# Side-chain swaps in a minibinder against a Micromonospora cyclase/dehydrase

The target was a cyclase/dehydrase from Micromonospora.

Target sequence: MILVERSAHVMAPVEAVWEVVQRAEQLPAWLAGVRAAEVLSGEGFGRRQLVQAGRGSAHEAEVIAYQEPTLIGWRERAKGAGARAEARTEIYVQLTADEEEGGTIVRLIVVRWPAGPVKAALLRLGLRRVGADLEDSLARLTDLAAVG

Starting minibinder: MKSKDIPDKIAKELIKKFNEAAKSGVDLSKINIGLYDEENDEYIYAVSLPDEEDEDRAYLLVFMQGKSSSRHAVLDLRRENGKFVLKGIR

The predicted pose of the binder on its target:
Amino acid sequence: MILVERSAHVMAPVEAVWEVVQRAEQLPAWLAGVRAAEVLSGEGFGRRQLVQAGRGSAHEAEVIAYQEPTLIGWRERAKGAGARAEARTEIYVQLTADEEEGGTIVRLIVVRWPAGPVKAALLRLGLRRVGADLEDSLARLTDLAAVG
Amino acid sequence: MKSKDIPDKIAKELIKKFNEAAKSGVDLSKINIGLYDEENDEYIYAVSLPDEEDEDRAYLLVFMQGKSSSRHAVLDLRRENGKFVLKGIR
């Protein structure tokens, strides 16, 4: 299991940030690497959604964590089998009101599950890029939520 | 360095509830556990992350949400003698 986290302060209320991050159709607007996303079924916990990342085919994802308005997380289905399997990935967004400075502290967390030690080593070589992608995502989220 | 300061009482209760759900035969990947930590005024939300290749290994990703603070920890669990026990925190 490999976990990468970045955080940023967004000058918008928790509820405003929540309305962006919890909507699947908004993911392409802020989350790095997402080109398209749509809801397949459900709401909140257990919601299924289709997410197209980069140049690849779309992946089904399921919301596996949901506590409005502070936490949403979804799991992308691993594709392939054996040595060609893609790593299972979870994405979590955690929101905290900043009572002293105002606005919202946004934590963006990616968890990856490499299939074996060779793939784990390859993922570790790319962790700086994953971190940079999370920072880019938080910057775009800041711009998107900055009605204020 | 991310905080992994989870109170022992909370970790024990999470593991207890995880084992209760696992014993009932539900899909481990769909187990979520909510707690309120009165001592720290924090809401606790644990996501179950079973290992797909080892049915005797699982993780709880624990989100601890205070009024103006947040942190997380990972509980590393292994099934021993029919129940999951804590092997590490990170």

All structures and binding outcomes here were computed predictions, with no experiment behind them.

## 1. Ser24Ala

Ser24, in the binder's first helix, had no lasting contact with the target. Swapping it for alanine was predicted to be harmless but no improvement, so the starting design remained the parent sequence, the best so far and the basis for comparison. Ala24 did not engage the target either, which probably explained the result.

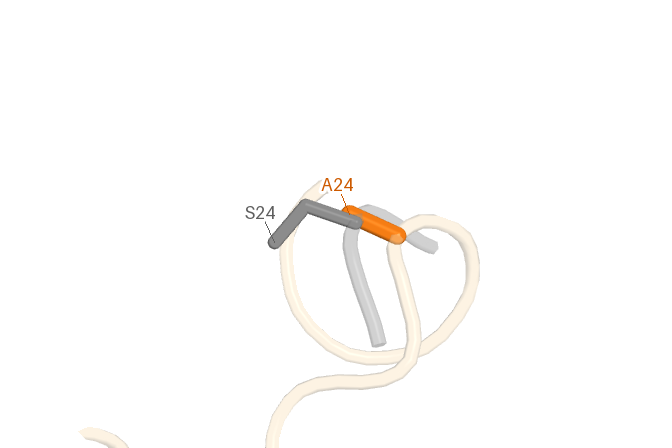
Ser24Ala, with the old side chain in gray and the new one in orange; target residues, blue in close-ups, were too distant to draw. Dashes in these pictures mark polar contacts in a single prediction; the discussion ignores those that don't recur across predictions.

## 2. Gln65Leu

Leucine replaced Gln65 on binder strand 3, which had rested against the target's Thr70 and hydrogen-bonded to Gln94, Thr96 and the backbone of Leu95. Predicted affinity held about level, and the swap was not kept.

Leu65 lay against target Gln67 and Gln94, and a few contacts shifted elsewhere. Its side chain could form no hydrogen bonds, so nonpolar packing may have made up for their loss.

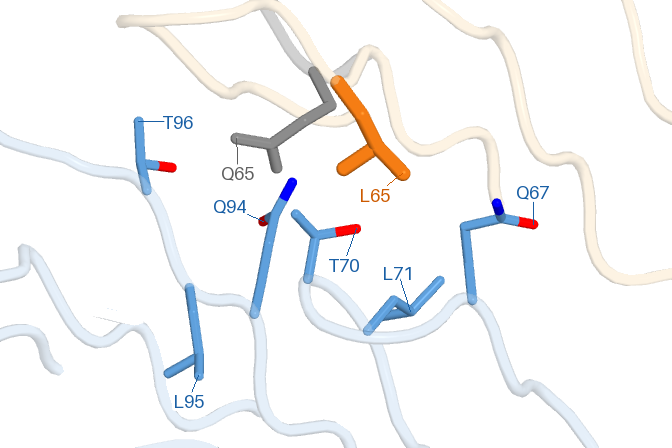
Gln65Leu among target residues including Gln67, Thr70, Gln94 and Thr96.

## 3. Leu49Tyr

On binder strand 2, Leu49 leaned on the target's Trp113. The tyrosine variant was predicted to bind about as well as the parent sequence, which stayed in place.

Tyr49 kept the Trp113 contact and also reached target Arg88. Elsewhere, binder His72 gained a hydrogen bond, while Pro50 and Ser70 lost hydrogen bonds and Lys30 lost its salt bridge to target Glu62. The gains and losses may have canceled.

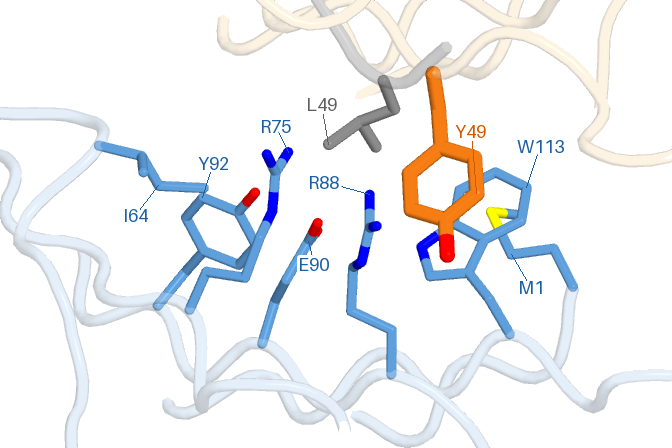
Leu49Tyr with nearby target residues, including Arg88, Glu90, Tyr92 and Trp113.

## 4. Ser68Asn

This swap lengthened Ser68, a binder loop residue that sat against the target's Glu99. It was predicted to be tolerated, without benefit, and was set aside. Asn68 only grazed target Thr96, Ala97 and Glu99, suggesting that its amide found no useful partner.

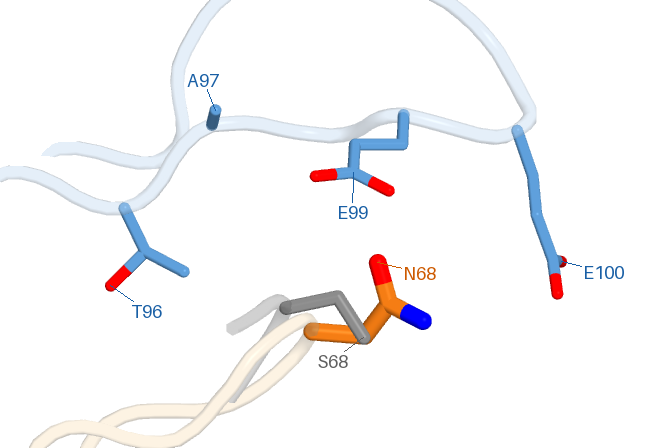
Ser68Asn beside the target's Thr96, Ala97, Glu99 and Glu100.

## 5. His72Asp

His72, on binder strand 4, formed a hydrogen bond with the target's Glu5. With aspartate in its place, predicted affinity fell, so histidine stayed.

The variant could not be placed reliably on the target, leaving its contacts unknown. Plausibly, a short, negatively charged side chain was repelled by Glu5 and also lacked the packing surface of a ring.

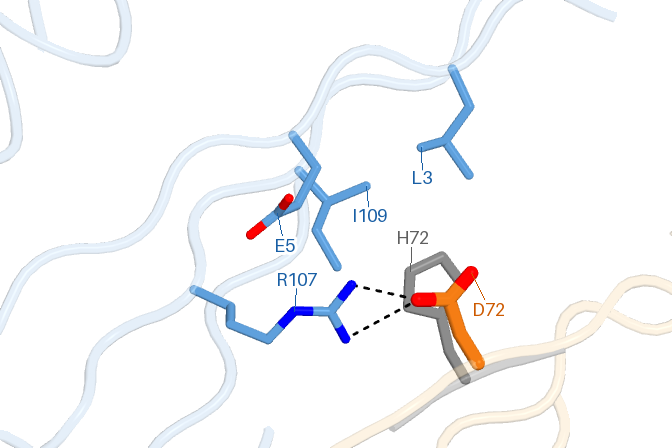
His72Asp with the target's Leu3, Glu5, Arg107 and Ile109.

## 6. Pro50Tyr

Tyrosine took the place of Pro50 on binder strand 2, whose backbone hydrogen-bonded to the target's Arg88. Predicted binding hardly moved, and proline was retained.

The bond survived, as was reasonable for a main-chain interaction. The backbones of binder Ser29 and Ser48 gained bonds to target Arg75, but binder Glu52 lost its salt bridge with Arg88, perhaps an even trade.

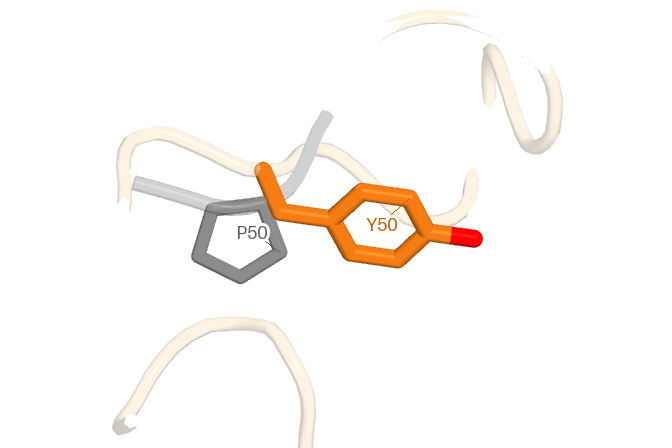
Pro50Tyr, with no target residue near enough to draw.

## 7. Phe63Arg

Phe63, on binder strand 3, nestled against the target's Leu71 and Tyr92. Changing it to arginine was predicted to be severely damaging, and the swap was rejected.

No trustworthy binding arrangement emerged. The likely problem was that a flexible, charged side chain, costly to strip of water, had replaced a flat ring on a largely hydrophobic patch.

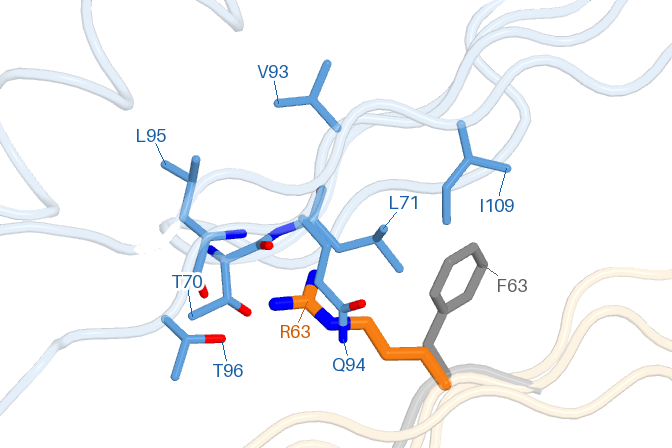
Phe63Arg laid onto the parent sequence's pose, near target residues including Leu71, Gln94 and Ile109.

## 8. Phe18Leu

Leucine replaced Phe18, a residue of the binder's first helix with no persistent target contact. This variant was predicted to bind better and became the parent sequence.

Leu18 made no steady contact either, and the only interface change was the loss of the backbone bond from binder Pro50 to target Arg88. The contacts did not explain the gain, though altered packing within the binder was one possibility.

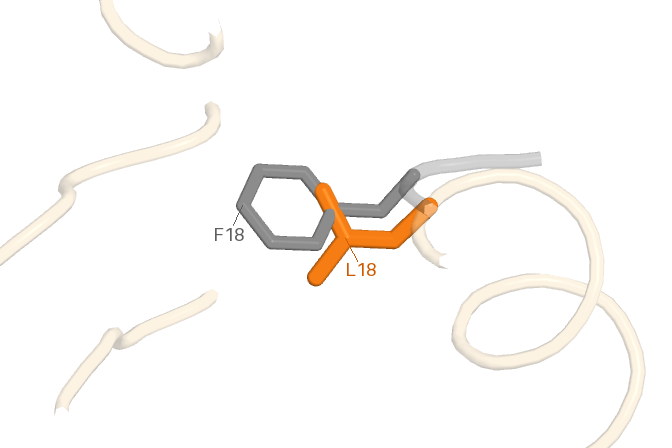
Phe18Leu, with no target residue within drawing range.

## 9. Lys9Tyr

Lys9, in the same binder helix, also lacked a regular partner on the target. Tyrosine there was predicted to be harmless, but offered no advantage and was not adopted. The new ring stayed off the interface, presumably leaving it little to contribute.

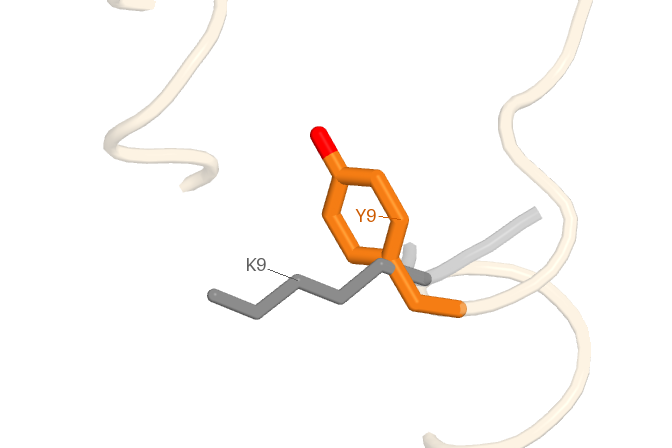
Lys9Tyr, too far from the target for any of its residues to appear.

## 10. Phe63Val

In the current parent sequence, binder Phe63 touched the target's Leu71, Tyr92, Gln94 and Ile109. When it was swapped for valine, predicted affinity fell steeply, and phenylalanine stayed.

The modelled complex was too uncertain to give contacts. Since valine is nonpolar and well suited to strands, hydrophobicity alone seemed insufficient: the position probably needed the ring's reach and breadth.

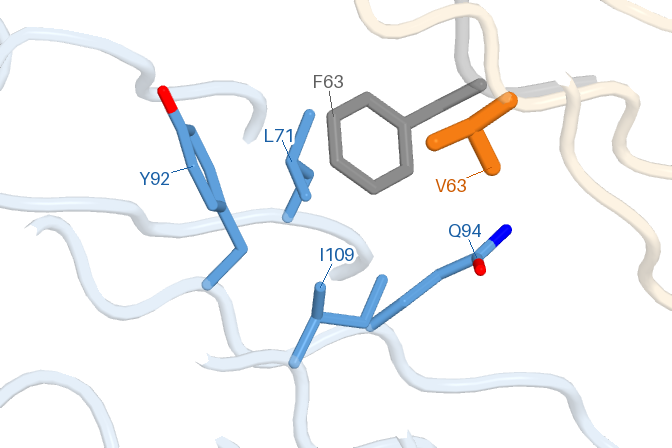
Phe63Val with the target's Leu71, Tyr92, Gln94 and Ile109.

## 11. Tyr59Phe

This swap removed the hydroxyl from Tyr59 on binder strand 3, which lay against the target's Met1 and Trp113. Predicted affinity was essentially unchanged, so the parent sequence stood. Phe59 kept both neighbors, implying that the ring supplied the contact and the hydroxyl was dispensable.

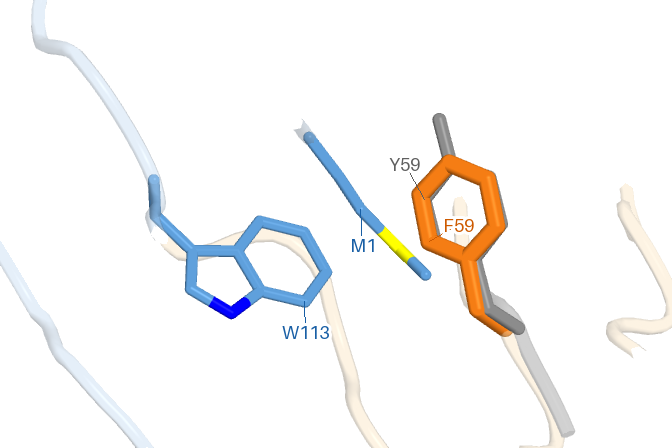
Tyr59Phe next to the target's Met1 and Trp113.

## 12. Ala11Lys

Ala11, in the binder's first helix and without a steady target contact, was changed to lysine. The swap was predicted to be tolerated but was not carried forward.

Lys11 found no target partner. The hydrogen bond between binder His72 and target Glu5 disappeared at little apparent cost, suggesting that it contributed little.

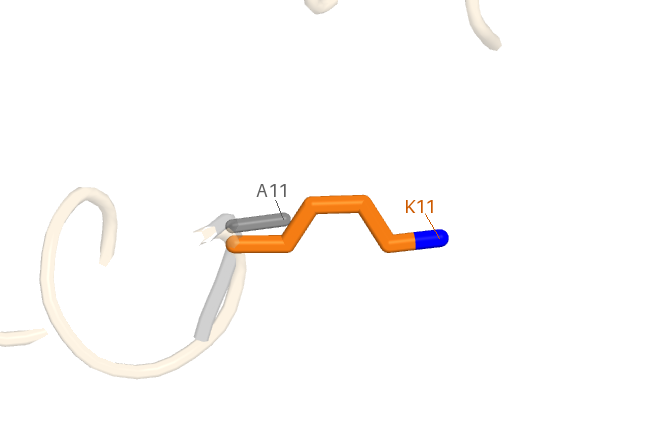
Ala11Lys, with no target residue close enough to show.

## 13. His72Tyr

Binder His72 now rested on the target's Leu3, Glu5 and Ile109 while hydrogen-bonding to Glu5. With tyrosine there, predicted affinity rose sharply. The swap joined Phe18Leu in a new parent sequence.

Tyr72 gave up the hydrogen bond but covered the same residues plus target Arg107. Binder Val47 also gained contact with target Tyr92, while binder Ser70 lost its backbone bond to Arg107. The larger ring probably fitted the surface formed by Leu3, Ile109 and the aliphatic stems of Glu5 and Arg107, a reading consistent with aspartate's poor showing.

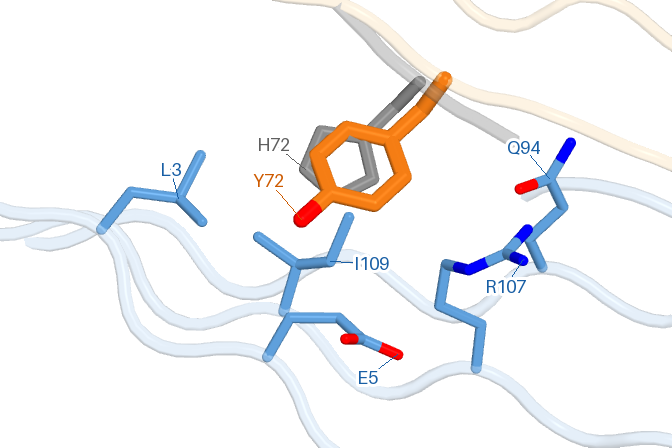
His72Tyr among the target's Leu3, Glu5, Gln94, Arg107 and Ile109.

## 14. Phe63Ser

Serine replaced binder Phe63, which still spanned the target's Leu71, Tyr92, Gln94 and Ile109. The variant was predicted to bind far worse and was discarded.

Its position on the target could not be settled. A small polar side chain presumably left the patch uncovered. Together with arginine and valine, it pointed to a need for a large hydrophobic ring.

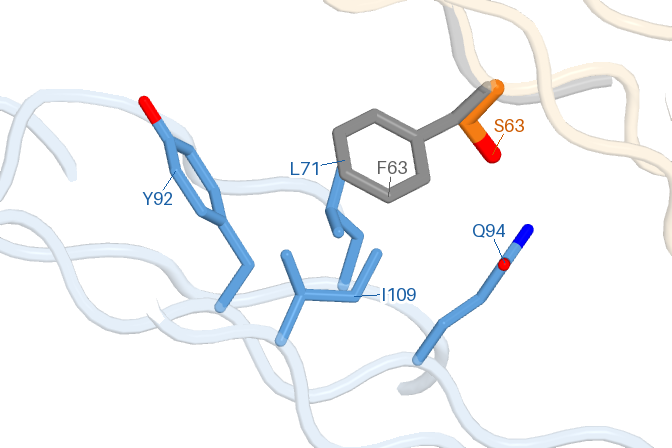
Phe63Ser overlaid on the parent sequence's pose, with target Leu71, Tyr92, Gln94 and Ile109.

## 15. Tyr45Phe

Tyr45, on binder strand 2, contacted the target's Ala65, Tyr66, Gln67 and Leu71 and hydrogen-bonded to the Tyr66 backbone. Phenylalanine was predicted to be neither helpful nor harmful, so tyrosine remained.

Phe45 lost its interactions with Tyr66 but kept the rest, and binder Lys67 came against target Glu99. Ring packing appeared to matter more than the hydroxyl.

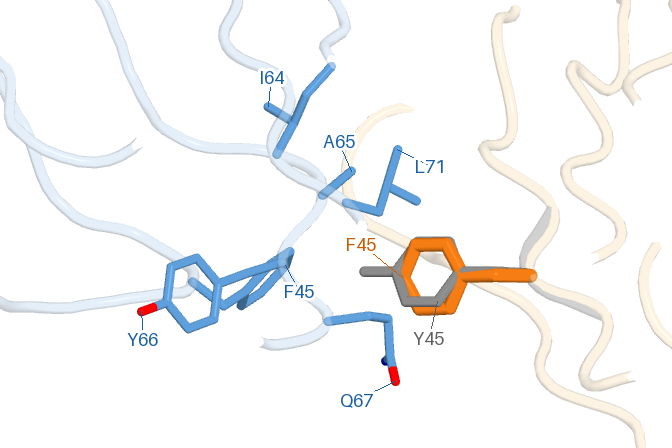
Tyr45Phe with target residues including Ala65, Tyr66, Gln67 and Leu71.

## 16. Leu49Phe

Binder Leu49, still against the target's Trp113, was swapped for phenylalanine. This was predicted to be very harmful, and leucine was kept.

Phe49 touched target Glu90 and Tyr92 as well as Trp113. Binder Val47 lost contact with Tyr92, while binder Asn32 gained one with target Phe45. Bulk alone was a poor explanation, because tyrosine had been tolerated here. A ring with no hydroxyl may have sat badly beside charged Glu90, or the changed parent sequence may have mattered; the contacts did not settle it.

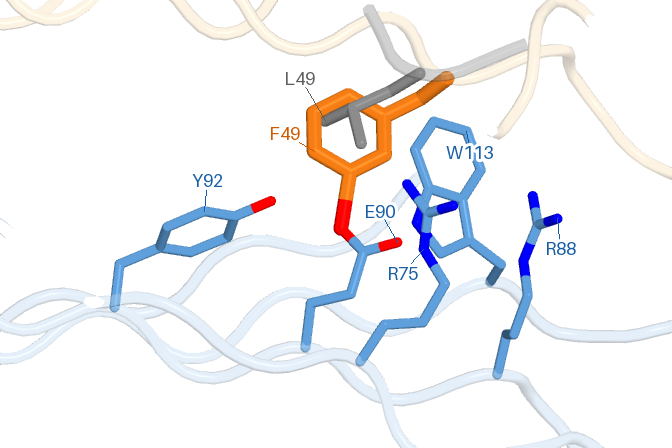
Leu49Phe with the target's Arg75, Arg88, Glu90, Tyr92 and Trp113.

## 17. Arg71Lys

Lysine replaced Arg71 on binder strand 4, which only brushed the target's Gln94 and Arg107. Predicted affinity stayed about the same, and the swap was left out. Lys71 kept the charge and the same glancing contacts, likely giving the interface little reason to change.

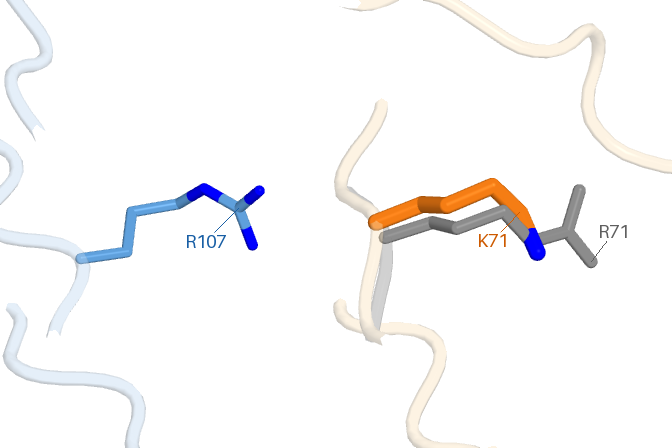
Arg71Lys near the target's Arg107.

## The best design and what the predictions favored

The best design carried Phe18Leu and His72Tyr. It was predicted to bind far better than the starting design, with a confidently modelled interface.

Final sequence: MKSKDIPDKIAKELIKKLNEAAKSGVDLSKINIGLYDEENDEYIYAVSLPDEEDEDRAYLLVFMQGKSSSRYAVLDLRRENGKFVLKGIR

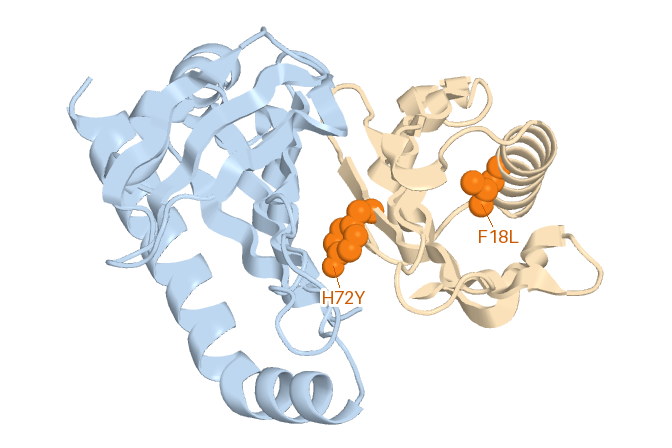
The final complex, with the target in pale blue, the binder in pale orange and the changed side chains, Leu18 and Tyr72, as orange spheres.

The predictions favored a binder that laid broad rings on the target's strands. The clearest preferences were Phe63, over target Leu71, Tyr92, Gln94 and Ile109, and Tyr72, over target Leu3, Glu5, Arg107 and Ile109. Binder positions 45 and 59 accepted either tyrosine or phenylalanine, and Leu49 suited target Trp113. Away from the interface, leucine was preferred at binder position 18 for unclear reasons.

Polar contacts completed the interface, including salt bridges from binder Lys30 and Glu52 to target Glu62 and Arg88, respectively, and hydrogen bonds from binder Gln65. Each was lost in some variant with little net change in predicted affinity. The choices to avoid in the binder were small or charged residues at position 63, aspartate at 72 and phenylalanine at 49.